User: The target is a RidA family protein, with this sequence: MKTIHTDKAPAAVGPYSQAKIAGGFLFASGQVPINPETATVIEGGIEAQTEQVCKNIEAVLTEAGTDFSKVVKTTCFLADINDFKAFNEVYANYFISKPARSCVAVKDLPLGVSVEVEIIAEV

The starting binder is a nanobody: EVQLLESGGGEVQPGGSLRLSCAASGFDDDDSTMSWYRQAPGKQREWVSTIHANGETAYAESVKGRFTISRDNAKNTLYLQMSSLRAEDTAVYYCARLTSSDGTRRRGLRMVWGQGTLVTVKP

Co-folded model of the target and the binder:
């Protein structure tokens, strides 16, 4: 089992890793729209936040030696289901493998963010 | 039990300097990513600077070259050295720490804030 860490994605703050590799798969923590350089939440609504989430995921994928074409599963958490269309427009530019997906609205997300995305990918 | 306590605010002339301090206590995680934010009257709170656990720093464009973030790990204290102060730097300055280890476990990742210290730049 291999632990993945990159400074190009938000640091793990707590008892978890950015990702683990086991059994030929990458299991990544859910990504939130934090700028990894400033440790700040991205302002500007669901499109800007989803863009940052996807950039954070890209950094984790790159560190693991894989890419968006190898993503097999996403789990998407939205603060507001009405954001789904706008979320999906940004999502589609990155998740080109059309992974299996769950997308749901939840009661709360960390830091009051609008979106969090968790992935599983082949390595 | 976690606490951030700012000090060092006050009145200063344009072009002057101040040093803000933030004493942290009660945190039991190893992550020490800490930030300064500020809020001017009638405006939203804005990010000023971050220092990461590895010592890397980041600054908002409006303060680059004038402000320096630092910390003393032995004293668990964050600093903001402000120089070449301008009227637009007048604000309440807040210390912040990103943590998931603060005695409440419901949300995991959250931002802990201090009470703020007022900086006033007057002619």
């Amino acid at each position: 089992m291999k632990t993945i860490h990159t400074d190009k994605a938000p640091a793990a703050v707590g008892p978890y890793s950015q990702a683990k590799i086991a059994g030929g798969f990458l299991f990544a923590s859910g990504q939130v729209p934090i700028n990894p350089e400033t440790a700040t939440v991205i302002e500007g609504g669901i499109e800007a936040q989803t863009e940052q989430v996807c950039k954070n995921i890209e950094a984790v994928l790159t560190e693991a030696g894989t890419d968006f074409s190898k993503v097999v599963k996403t789990t998407c958490f939205l603060a507001d289901i009405n954001d789904f269309k706008a979320f999906n427009e940004v999502y589609a530019n990155y998740f080109i493998s059309k992974p299996a997906r769950s997308c749901v609205a939840v009661k709360d997300l960390p830091l009051g963010v609008s979106v969090e995305v968790e992935i599983i990918a082949e390595v | 039990e976690v606490q951030l306590l700012e000090s060092g605010g006050g009145e200063v002339q344009p072009g002057g300097s101040l040093r803000l301090s933030c004493a942290a206590s009660g945190f039991d995680d190893d992550d020490s990513t800490m930030s300064w934010y500020r809020q001017a009257p009638g405006k939203q709170r804005e990010w000023v600077s971050t220092i990461h656990a590895n010592g890397e720093t980041a600054y908002a464009e409006s303060v680059k070259g004038r402000f320096t973030i630092s910390r003393d790990n032995a004293k668990n204290t964050l600093y903001l050295q402000m120089s070449s102060l301008r009227a637009e730097d007048t604000a309440v300055y807040y210390c912040a720490r990103l943590t998931s280890s603060d005695g409440t476990r419901r949300r995991g990742l959250r931002m802990v804030w201090g009470q703020g210290t007022l900086v006033t730049v007057k002619p």

Where on the target does it sit?

Advisor: The site is made of target loops: Asp7, Ala11 through Tyr16, Val32, Ile34, Pro36 through Val41, Pro110 and Leu111. Numbering runs sequentially along each chain, with no antibody scheme. All structures and binding effects here are computed, not measured.

User: The first step changes the nanobody's Arg107 to Asn and Leu109 to Asp. What happens?

Advisor: Both lie in CDR3, where Arg107 has no lasting target contact and Leu109 rests against target Val13 and Leu111. The pair is computed to be strongly unfavorable, and no reliable complex emerges. A charge in that hydrophobic patch is a plausible cause, though the mutations aren't tested separately.

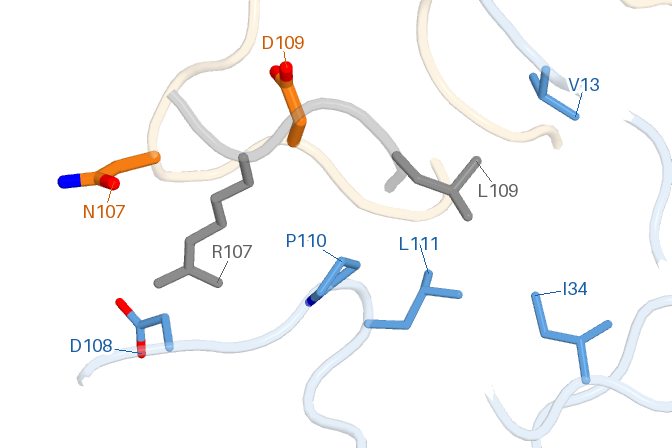
Arg107 to Asn and Leu109 to Asp are overlaid on the earlier complex near target Val13 and Leu111, with old side chains gray, new ones orange and target residues blue. Only one of the repeated predictions is pictured each time, with dashes for its possible hydrogen bonds; the text goes by what most predictions agree on, which may be fewer bonds.

User: What about Ala58 to Leu?

Advisor: Ala58, in CDR2, sits against target Glu37 and Thr38. Leucine is computed to be highly unfavorable, leaving the binder's placement uncertain. There may be room only for a small side chain.

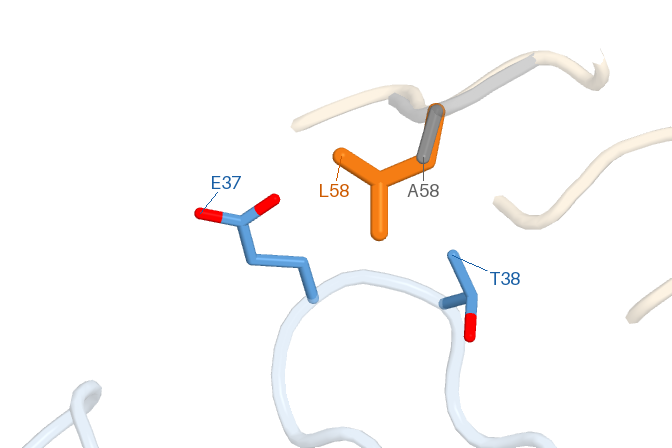
Ala58 to Leu is overlaid on the earlier complex beside target Glu37 and Thr38.

User: And Asn54 to His?

Advisor: This CDR2 asparagine just brushes target Asp7. The mutation is computed to be very unfavorable, with no dependable binding arrangement. So light a contact doesn't explain the loss.

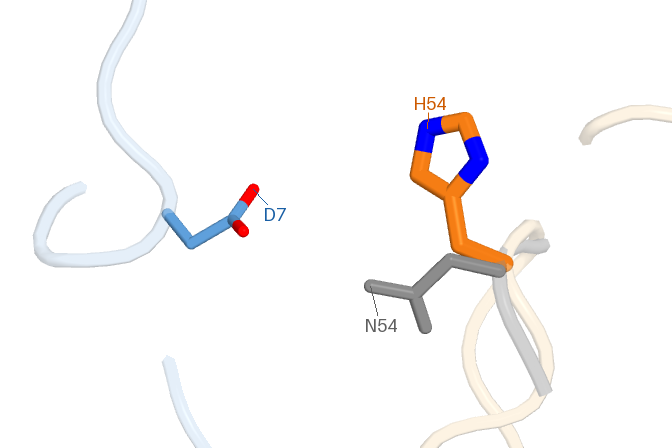
Asn54 to His is overlaid on the earlier complex near target Asp7.

User: How does Met111 to Trp fare?

Advisor: The binder's Met111, in CDR3, grazes target Ala39 and Leu111. Tryptophan is computed to be strongly unfavorable, and the binder can't be placed reliably. Its broad, rigid rings may not fit.

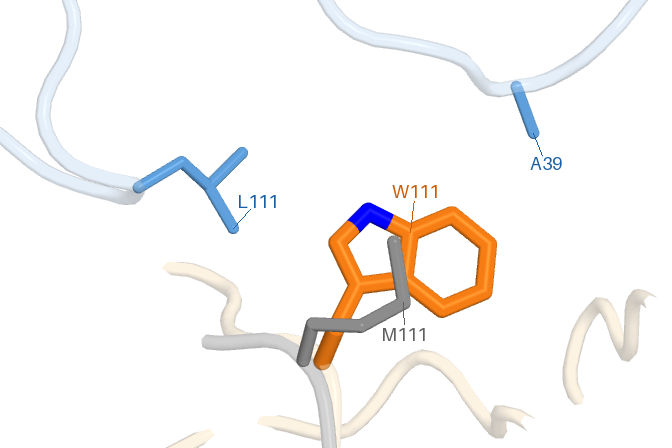
Met111 to Trp is overlaid on the earlier complex by target Ala39 and Leu111.

User: What does Leu98 to Tyr do?

Advisor: Leu98, in CDR3, leans on target Leu111. This step is computed to be very unfavorable and yields no trustworthy complex. A larger ring with a polar tip probably suits that hydrophobic contact poorly.

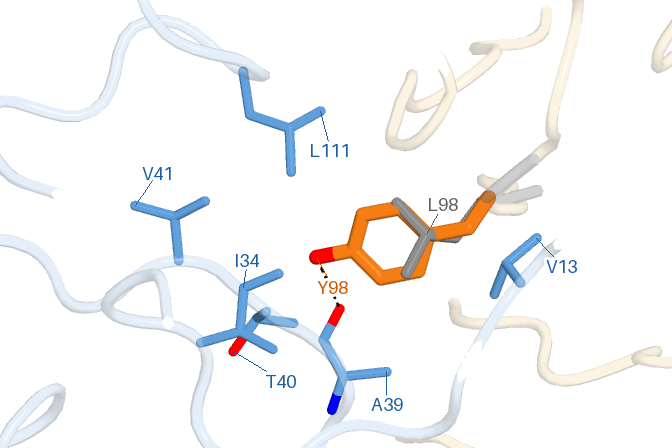
Leu98 to Tyr is shown with target Val13, Ile34, Ala39 and Leu111.

User: And Ser100 to Val?

Advisor: Ser100, also in CDR3, hydrogen bonds to the backbone of target Val13. Valine is computed to be unfavorable. It lies against target Val13 and Gly14, but that packing apparently can't replace serine's hydroxyl.

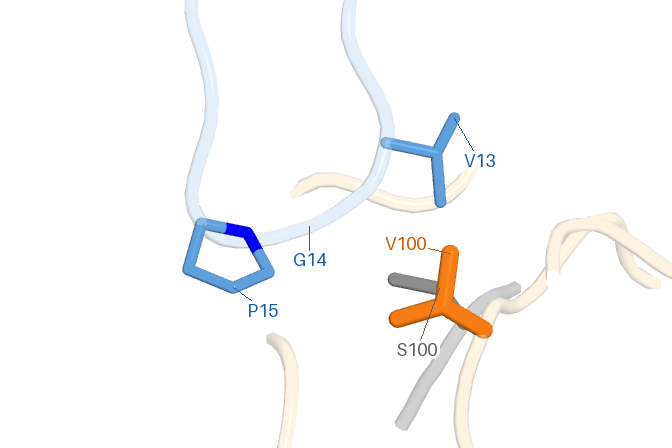
Ser100 to Val is shown with target Val13, Gly14 and Pro15.

User: What about Met111 to Gln?

Advisor: Replacing the methionine, with its faint contacts to target Ala39 and Leu111, is computed to be about neutral. Glutamine skims target Leu111, and binder His52 gains packing against target Glu37. Methionine itself seems dispensable, but the start remains the best design so far.

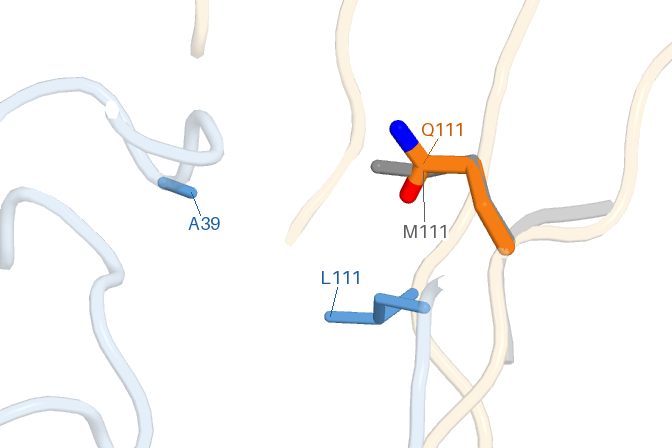
Met111 to Gln appears beside target Ala39 and Leu111.

User: How about Thr33 to Val?

Advisor: Thr33, in CDR1, lightly contacts target Ala39. The mutation is computed to be strongly favorable and is carried forward. Valine makes light contact with target Ala11, Val13 and Ala39. Exchanging a hydroxyl for a methyl likely suits these nonpolar neighbors while keeping nearly the same shape.

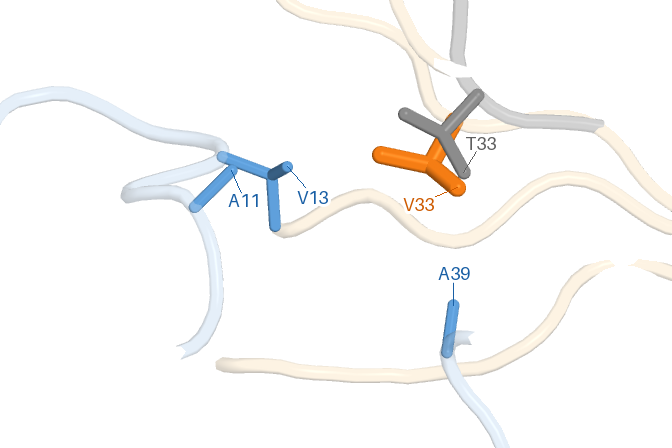
Thr33 to Val appears among target Ala11, Val13 and Ala39.

User: From there, what do Val33 to Ile and Thr99 to Ala do?

Advisor: Val33 has those light contacts, and Thr99 in CDR3 grazes target Val13. Together the mutations are computed to be highly unfavorable, with no reliable placement. Isoleucine may crowd the site, or Thr99 may support its loop; this step can't distinguish them.

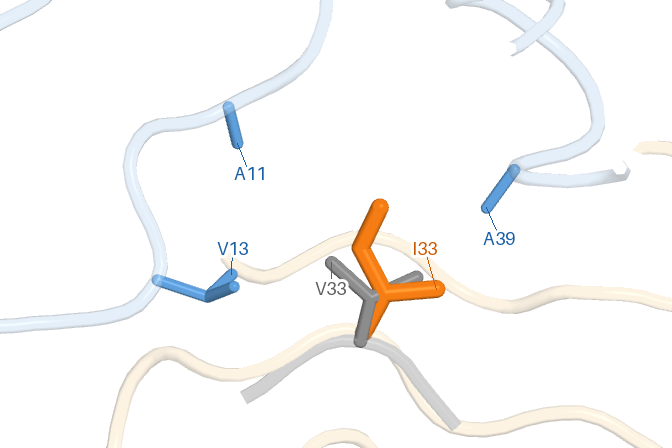
Val33 to Ile is overlaid on the earlier complex near target Ala11, Val13 and Ala39.

User: And Leu98 to Val?

Advisor: Leu98 still rests on target Leu111. Shortening it is computed to be very unfavorable and leaves the complex uncertain. Valine may not reach its partner well enough.

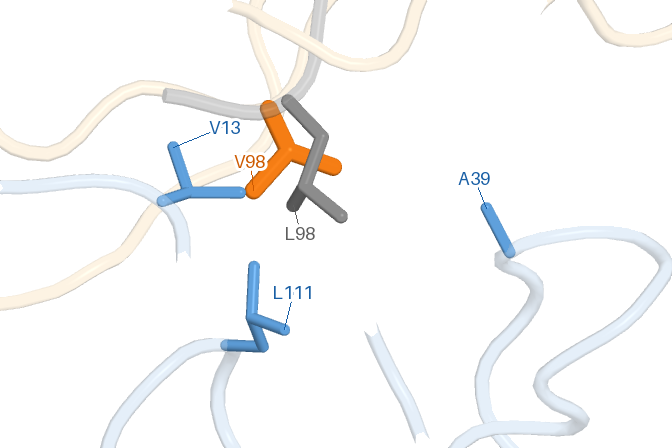
Leu98 to Val is shown with target Val13, Ala39 and Leu111.

User: What about Leu98 to Phe?

Advisor: At that same contact with target Leu111, phenylalanine is computed to be strongly unfavorable. Its ring presses on target Val13, Ile34, Ala39 and Leu111, but the hydrogen bond between the backbones of binder Ser100 and target Val13 disappears. The extra bulk may displace CDR3. Taken with tyrosine and valine, this suggests leucine's particular shape matters.

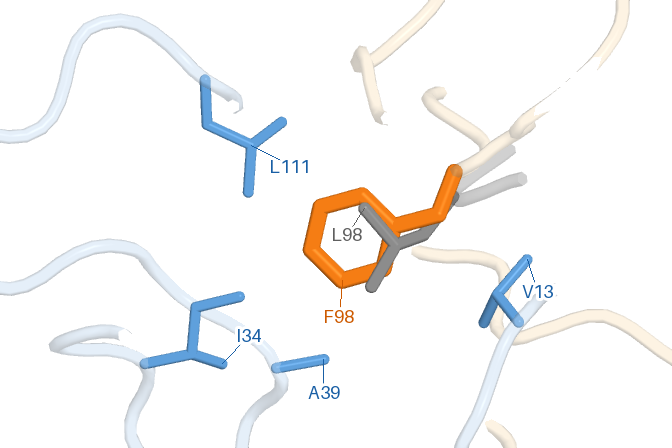
Leu98 to Phe appears among target Val13, Ile34, Ala39 and Leu111.

User: How does Asn54 to His fare with Val33 present?

Advisor: Asn54 still only brushes target Asp7, and histidine is again computed to be very unfavorable, with no dependable complex. Perhaps the ring fits this part of CDR2 poorly, but the contacts don't settle it.

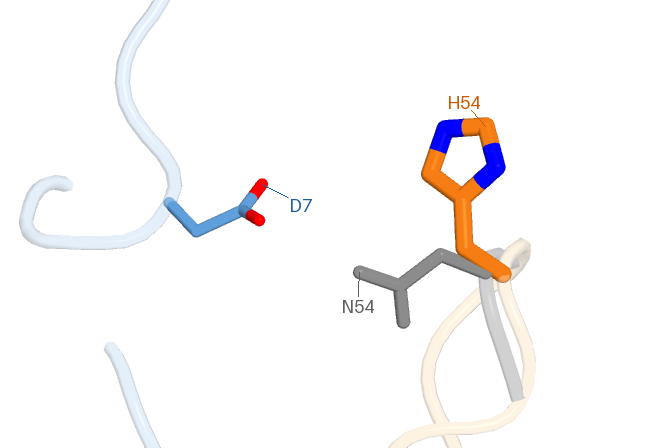
Asn54 to His is overlaid on the earlier complex beside target Asp7.

User: What about Asp31 to Trp with Ala58 to Lys?

Advisor: Asp31, in CDR1, skims target Ala12 and Val13, while Ala58 meets target Glu37 and Thr38. The pair is computed to be highly unfavorable, and the binder's position is uncertain. Crowding at position 58 would agree with the leucine result, though tryptophan could also contribute.

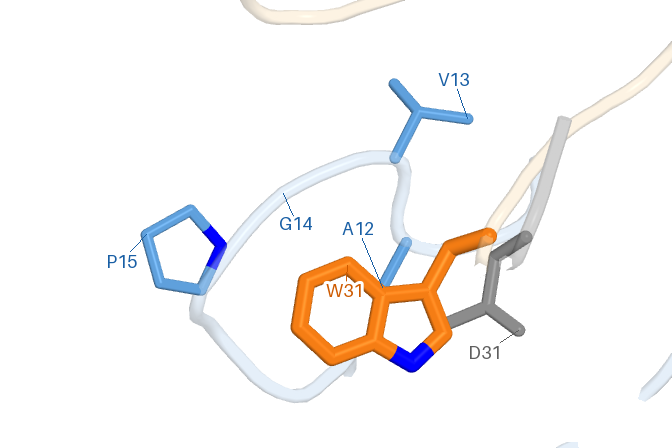
Asp31 to Trp is shown with target Ala12 through Pro15.

User: And Glu56 to Lys?

Advisor: Glu56, in CDR2, lies near target Asp7, and both are negative. The reversal is computed to be favorable and joins Val33 in the best design so far. Lysine rests against Asp7 in a salt bridge, and framework Trp47 gains a hydrogen bond to the backbone of target Thr38. Replacing repulsion with attraction is the likely benefit.

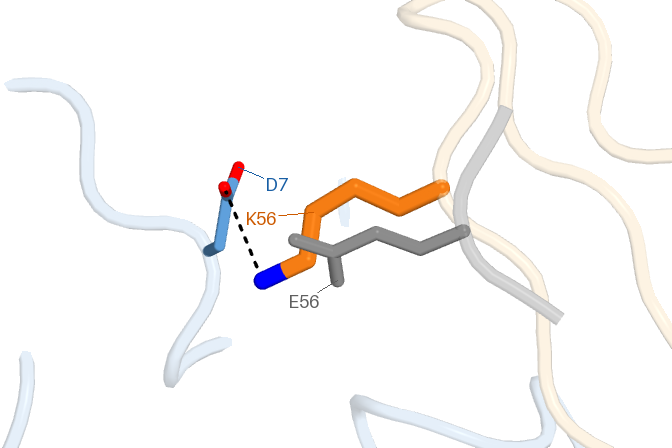
Glu56 to Lys appears beside target Asp7.

User: What do Asp28 to Thr and Met111 to Arg do?

Advisor: Asp28, in CDR1, has no consistent target contact, and Met111 grazes target Ala39 and Leu111. This step is computed to be favorable, so both mutations are kept. Thr28 also lacks a steady partner, while Arg111 hydrogen bonds to the backbone of target Ala39. That bond may explain the gain, but neither mutation is tested alone.

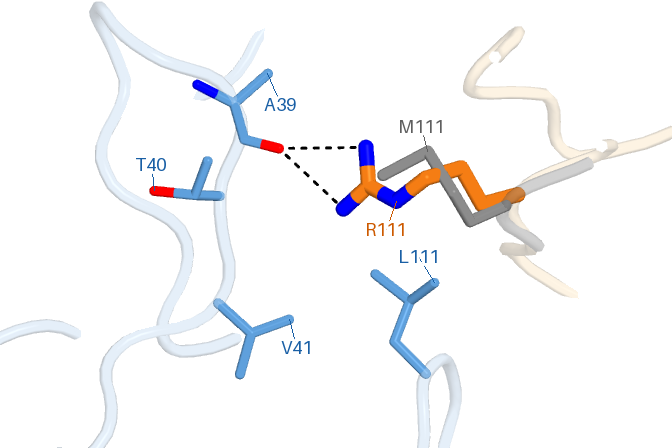
Met111 to Arg is shown with target Ala39, Thr40, Val41 and Leu111.

User: How about Lys56 to Tyr?

Advisor: In the best design so far, Lys56 now only lightly contacts target Asp7. Tyrosine is computed to be unfavorable. The binder sits differently, with the ring against target Ala11 and Val13. Losing the positive charge near Asp7 may matter, though the shift clouds the explanation.

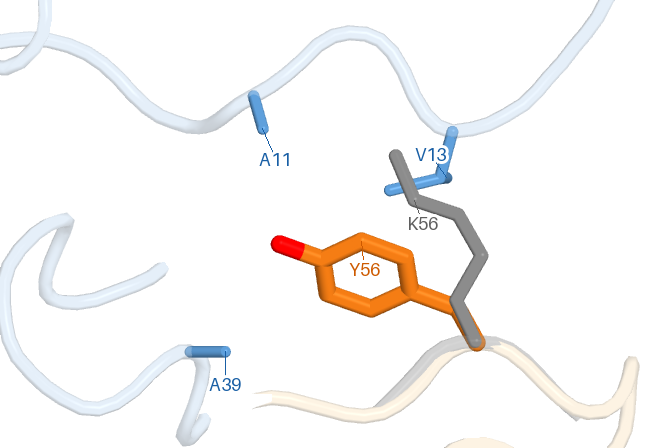
Lys56 to Tyr is shown near target Ala11, Val13 and Ala39, with the old binder overlaid on the new arrangement.

User: And Asn54 to Arg?

Advisor: Asn54 now hydrogen bonds to target Asp7. Arginine is computed to be roughly neutral and isn't kept. It hydrogen bonds to and lies against target His5, and binder Asp31 gains packing with target Val13, but Trp47 loses its bond to target Thr38. These changes may cancel, and size alone seems not to explain the histidine results.

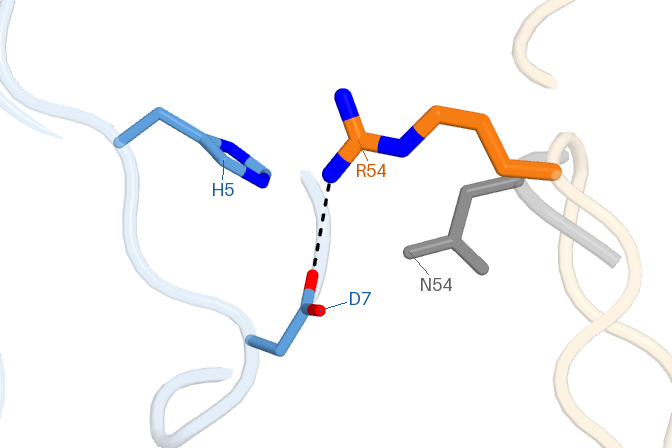
Asn54 to Arg appears with target His5 and Asp7.

User: Which design is best overall?

Advisor: It combines Asp28 to Thr, Thr33 to Val, Glu56 to Lys and Met111 to Arg. It is computed to be far more favorable than the start, with a confidently predicted interface.

Its sequence is: EVQLLESGGGEVQPGGSLRLSCAASGFTDDDSVMSWYRQAPGKQREWVSTIHANGKTAYAESVKGRFTISRDNAKNTLYLQMSSLRAEDTAVYYCARLTSSDGTRRRGLRRVWGQGTLVTVKP

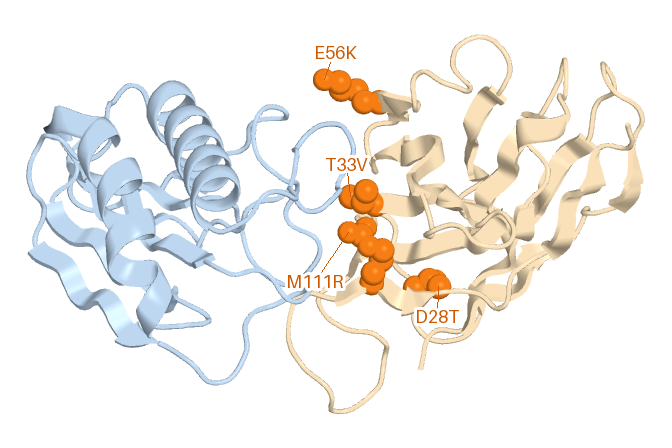
The final complex shows the target in pale blue, the binder in pale orange and side chains that differ from the start as orange spheres.

User: What does this target want from a binder?

Advisor: The predictions favor closely sized hydrophobic side chains: Val33 against target Val13, Leu98 against target Leu111, Leu109 against target Pro110 and Leu111, and a small Ala58 against target Thr38.

They also favor hydrogen bonds to the target's loop backbones. Binder Trp47 and Thr50 bond to Thr38, His52 to Pro36 and Glu37, Ser100 to Val13, and Arg111 to Ala39. Near target Asp7, they prefer a positive Lys56 and a polar Asn54, with arginine tolerated at 54.

In the binder, they argue against a negative charge or tyrosine at 56, histidine at 54, bulk at 58, aromatic or shorter side chains at 98, valine at 100, tryptophan at 111 and, less certainly, a charge at 109.